Scientist: The target is a GxxExxY protein from Microbacteriaceae, possibly just one domain of it: MVATESPLEGPLDDVVDRVLLERTLAPTFAHQATDVLRMSIRREAAMVLRLTQHLESLGHEVVRNRITPAGSAFSLYTDVFDASESVLYEAKSVADRASSRLAVGQLLDYKRYMSDNVRLSAYLPGRPSGDLPRLFDSTGIGLSYEEGRAISLAFER

The starting design is a 63-residue minibinder: SIPEEIMMTFKLVSKGQKNWTEEEAKKVVRNFLEVVLMTGDKDFLLQFKAEVKSLGYEEFLNN

How does it sit?

Colleague: Every structure and binding change here is computed, not measured. The binder's Ser1, Glu4 and Glu5 make polar contacts, including a salt bridge from Glu5 to target Lys92. Its first two helices lie against the target helix bearing Ala30, Leu37 and Ile41, while its third meets target Phe74 and Tyr77.

Scientist: Binder Val13, in the first helix, touches target Ala30. Does V13Q make a better, worse or equivalent binder?

Colleague: A worse one, by prediction. The variant cannot be placed reliably, so its contacts are unknown, but a polar amide may suit this nonpolar spot poorly.

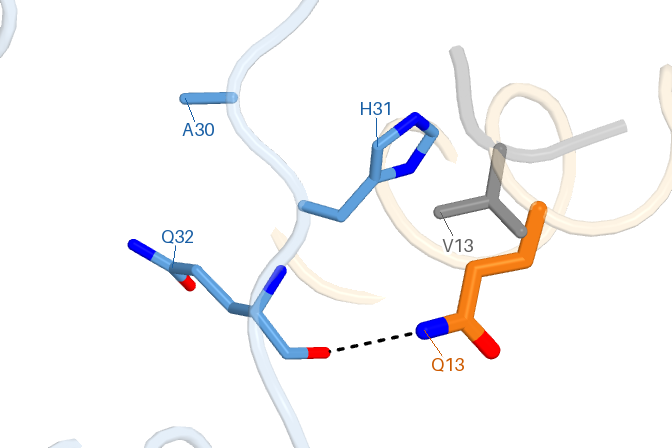
V13Q near target Ala30, His31 and Gln32, with the old side chain gray, the new one orange and target residues blue. Only one of the repeated predictions is pictured each time, with dashes for its possible hydrogen bonds; some don't hold up in repeat predictions, and the text doesn't count them.

Scientist: Binder Pro3, early in that helix, has no consistent partner. Does P3K gain or lose affinity?

Colleague: Neither; predicted affinity is about the same, so we keep proline. The lysine sits near target Arg64, whose matching charge presumably offers it nothing.

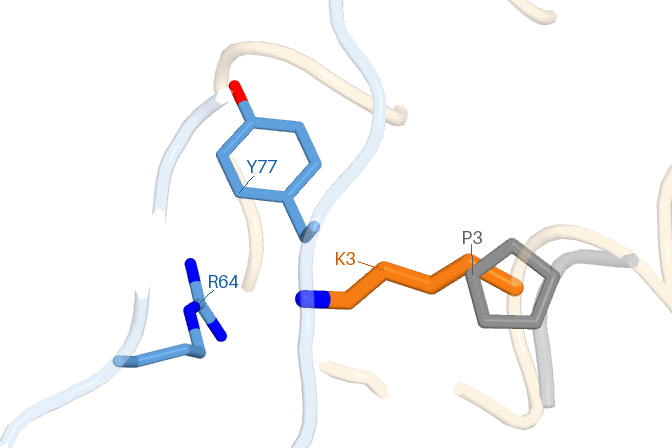
P3K beside target Arg64 and Tyr77.

Scientist: Binder Ile6 rests against target Leu37. Would binding be better or worse after I6M?

Colleague: It is expected to be similar. Methionine also meets Leu37, apparently doing the same hydrophobic job. The starting sequence remains the working design.

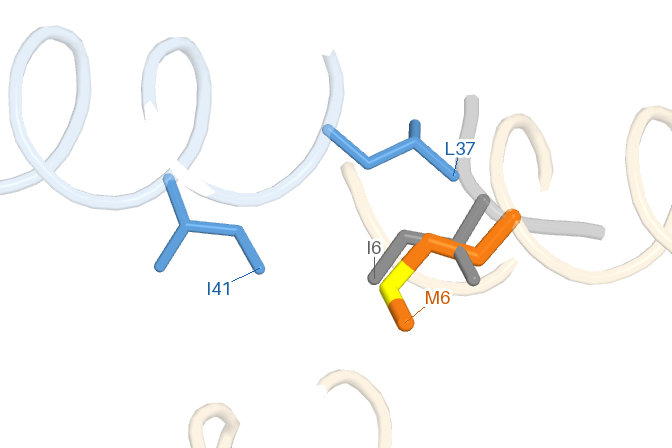
I6M beside target Leu37 and Ile41.

Scientist: This step pairs P3I with V13F, replacing the binder's unengaged proline and the valine on target Ala30. Would that raise or lower binding?

Colleague: Raise it greatly, the prediction says, and both edits enter the working design. Binder Phe13 spreads across target Leu25, Ala26, Pro27, Phe29, Ala30 and Ala33, and binder Leu12 gains a backbone hydrogen bond to that Leu25. Binder Ile3 only grazes target Arg64 and Tyr77. The ring filling a nonpolar patch is a plausible reason, though the edits are not separated.

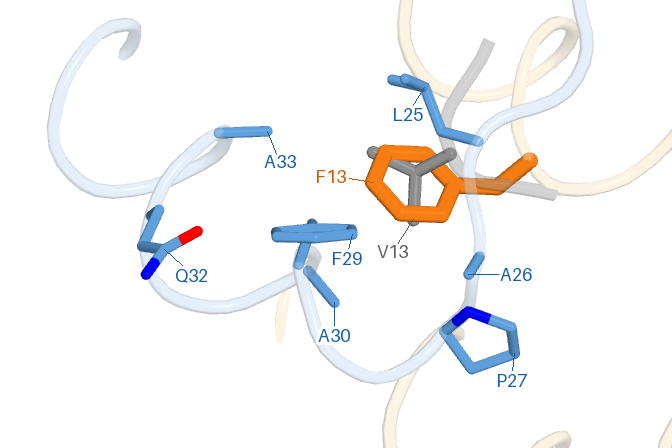
V13F among target Leu25, Ala26, Pro27, Phe29, Ala30 and Ala33.

Scientist: Binder Leu12 now lies against target Arg23 and Leu25, and binder Glu24, in the second helix, against target Pro27. What do L12N and E24Q together do to engagement?

Colleague: Predicted engagement is weaker. Neither new residue holds a contact, and binder Val28 leaves target Pro27. Losing leucine's nonpolar packing may matter, but either edit could be responsible.

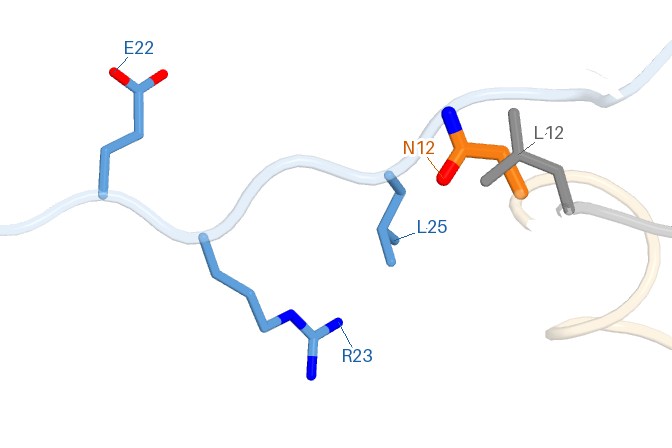
L12N near target Glu22, Arg23 and Leu25.

Scientist: Binder Glu5 pairs with target Lys92 and touches Leu102, but sits near the target's negative Glu44. Binder Lys27 skims target Pro27 and Thr28. If I order E5F with K27R, should I expect better or worse binding?

Colleague: Worse; modelled binding drops. The phenylalanine meets target Leu37 and Leu102 but cannot form the salt bridge, while the arginine stays peripheral. Perhaps the added packing cannot repay the lost charge pair.

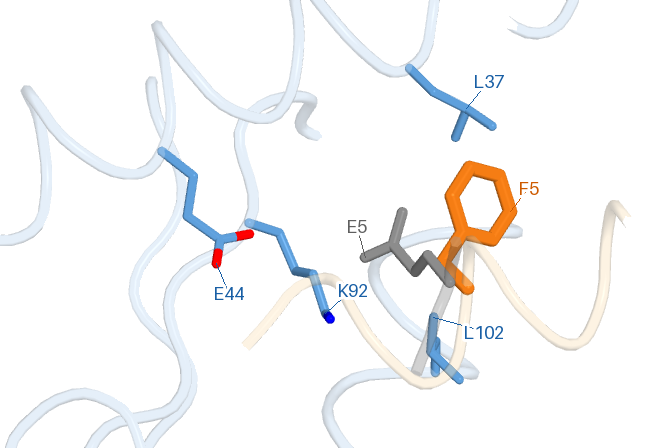
E5F among target Leu37, Glu44, Lys92 and Leu102.

Scientist: Take E24K alone, changing the binder glutamate on target Pro27. Better, worse or equivalent?

Colleague: Worse, as computed. The lysine finds no lasting partner, and binder Leu12 loses target Arg23 and Leu25. The glutamate may help seat this whole end of the interface.

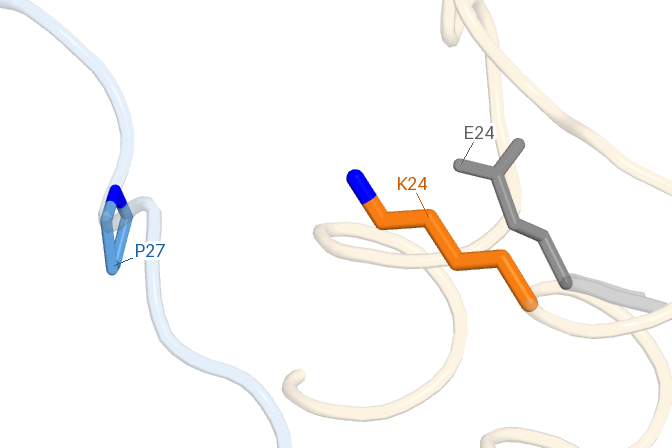
E24K beside target Pro27.

Scientist: L12M with E24M puts methionines where the binder meets target Arg23, Leu25 and Pro27. Is affinity gained or lost?

Colleague: Much predicted affinity is lost. Neither methionine settles on the target, and binder Phe13 loses target Leu25, Ala26 and Pro27. Hydrophobicity alone seems insufficient here; shape probably matters too.

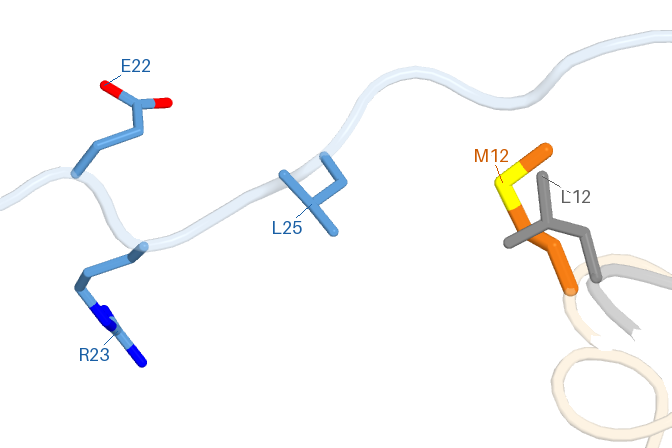
L12M near target Glu22, Arg23 and Leu25.

Scientist: Binder Ile6 touches target Leu37 and Ile41, and binder Phe13 covers the patch around target Phe29. Would it bind better or worse after I6T and F13Q?

Colleague: Far worse, according to the prediction, with no dependable placement to inspect. Both edits trade nonpolar side chains for more polar ones, which plausibly undermines the first helix's grip.

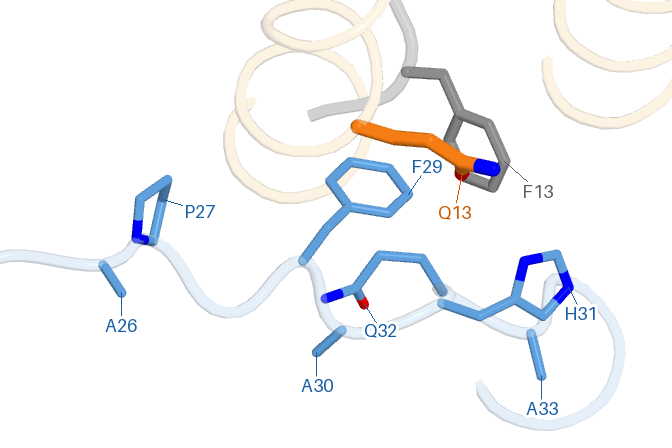
F13Q near target Ala26, Pro27, Phe29, Ala30 and Ala33.

Scientist: Binder Glu5 bridges to target Lys92, and binder Val28 leans on target Pro27. Would E5M with V28W raise or lower binding?

Colleague: They are expected to lower it sharply. The arrangement is too uncertain to read contacts from. Methionine cannot keep the salt bridge and tryptophan might crowd the proline, but those explanations are conjecture.

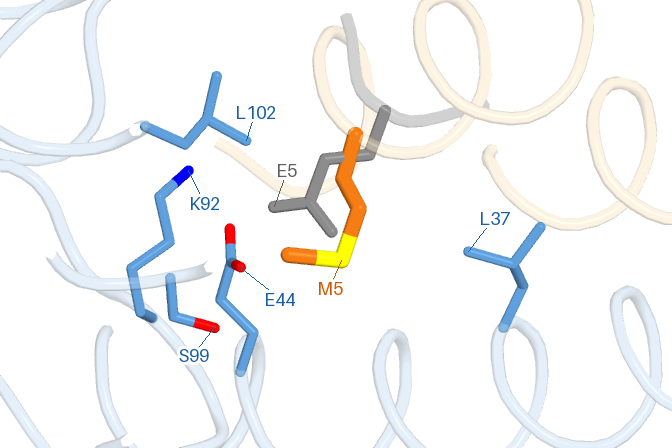
E5M among target Leu37, Glu44, Lys92 and Leu102.

Scientist: Binder Lys15, late in the first helix, just brushes target Thr24. What would K15Y mean for engagement?

Colleague: Weaker engagement is predicted, so the working design stands. Tyrosine makes no stable contact, and the contacts do not really explain the drop.

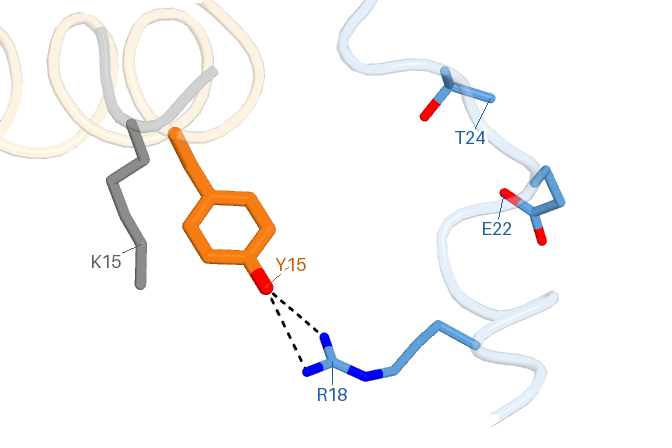
K15Y near target Arg18, Glu22 and Thr24.

Scientist: Binder Gln47, in the third helix, rests on target Phe74. I'm considering ordering Q47E. Does it bind better or worse than the working design?

Colleague: Better; predicted binding improves, and the edit is carried forward. The glutamate keeps that contact, forms a salt bridge with target Arg66 and hydrogen bonds to target Ser75 and Tyr77. Binder Met7 and Lys11 also reach target Phe74. A carboxylate seems well suited to this loop's hydrogen bond donors and the nearby positive charge.

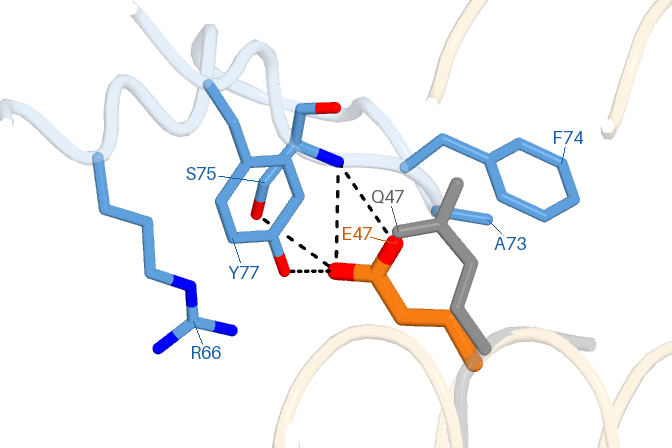
Q47E among target Arg66, Phe74, Ser75 and Tyr77.

Scientist: How about E5H with K11V, replacing the binder's partners for target Lys92 and Phe74, respectively? Better, worse or equivalent?

Colleague: A far worse binder, as modelled. Histidine touches target Leu37 instead of Lys92 and Leu102, and valine loses Phe74. Each replacement of binder Glu5 accompanies a loss, suggesting its salt bridge matters, though each comes with another edit.

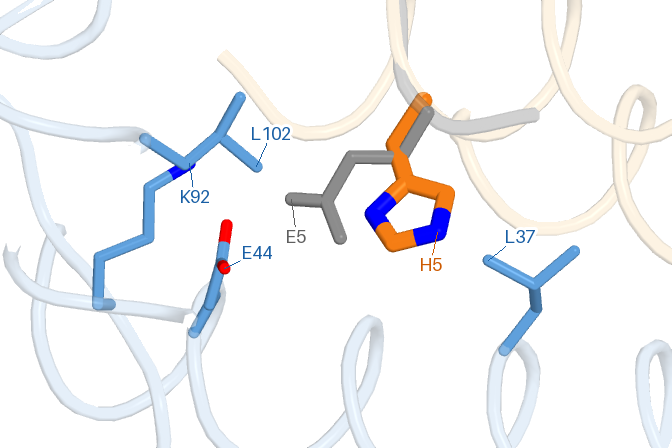
E5H among target Leu37, Glu44, Lys92 and Leu102.

Scientist: Binder Ile3 and Asp43 now both touch target Tyr77, and the aspartate pairs with target Arg66. Does I3T with D43V gain or lose affinity?

Colleague: It loses a great deal of computed affinity. Threonine holds no contact, valine meets target Phe74 instead, and binder Ser1 lets go of target Tyr77. The lost charge pair and looser packing around the tyrosine could both contribute.

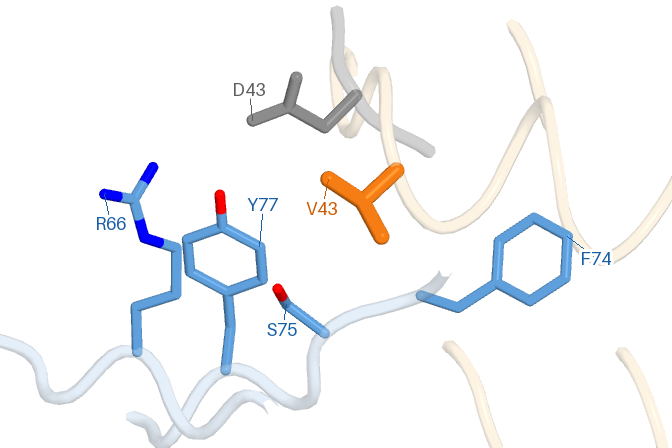
D43V near target Arg66, Phe74, Ser75 and Tyr77.

Scientist: Binder Phe13 spans the target patch from Leu25 to Ala33. Is binding better or worse after F13L alone?

Colleague: Far worse, in the prediction. Leucine reaches only target Ala30, and binder Leu12 loses its backbone bond to target Leu25. This step isolates position 13 and suggests that a smaller hydrophobic group cannot stand in for the broad ring.

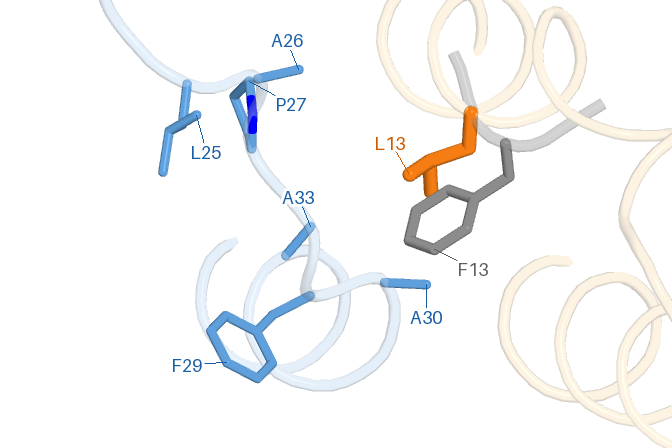
F13L among target Leu25, Ala26, Pro27, Phe29, Ala30 and Ala33.

Scientist: Binder Trp20, in the loop after the first helix, lies against target Pro27. Would W20V raise or lower binding?

Colleague: Expected binding falls steeply. Valine loses the proline, and binder Lys11 and Leu12 lose target Phe74 and Leu25, respectively. The large ring may both touch the target and brace the binder's helices.

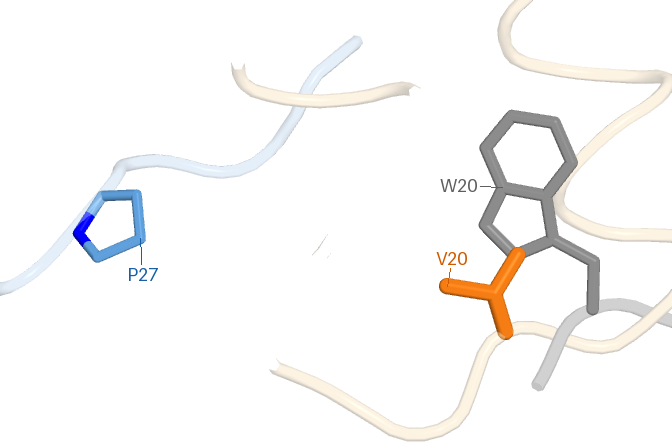
W20V beside target Pro27.

Scientist: Binder Ile2 touches target Ser40 and Ile41, while binder Asn19, at the first helix's other end, has no regular partner. How would I2V with N19K affect engagement?

Colleague: Stronger engagement is predicted, and both join the working design. Valine keeps those contacts and adds packing and a backbone hydrogen bond to target Glu44; lysine stays unengaged. The smaller side chain may let the helix tip settle, but neither edit can take sole credit.

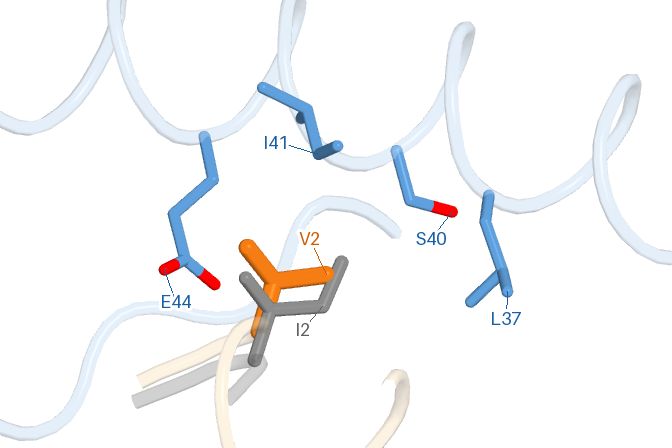
I2V among target Leu37, Ser40, Ile41 and Glu44.

Scientist: Which design comes out best overall?

Colleague: The one carrying I2V, P3I, V13F, N19K and Q47E. It is predicted to bind far better than the start, with a confidently modelled interface: SVIEEIMMTFKLFSKGQKKWTEEEAKKVVRNFLEVVLMTGDKDFLLEFKAEVKSLGYEEFLNN

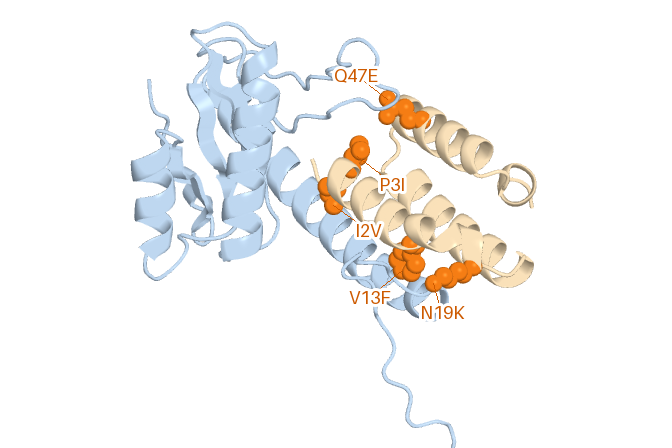
The final complex, with the target pale blue, the binder pale orange and side chains that differ from the start as orange spheres.

Scientist: So what does this target want from a binder?

Colleague: The predictions most clearly favor a broad aromatic side chain, phenylalanine, at binder position 13, covering the target patch from Leu25 to Ala33. Around it, they favor keeping binder Leu12 against target Leu25, and binder Trp20 and Glu24 against target Pro27. Binder position 6 suits a hydrophobic residue facing target Leu37, with isoleucine and methionine comparable in the starting design.

They also favor glutamate at binder position 47, hydrogen bonding to target Ser75 and Tyr77. In the final design, the salt bridge to target Arg66 comes from binder Asp43 rather than Glu47. Paired edits give less certain support for keeping that aspartate, binder Glu5 against target Lys92, and valine and isoleucine at binder positions 2 and 3.

The predictions argue against shrinking the binder's rings at 13 and 20, making its nonpolar contacts polar, or giving up its salt-bridging acids for hydrophobic bulk.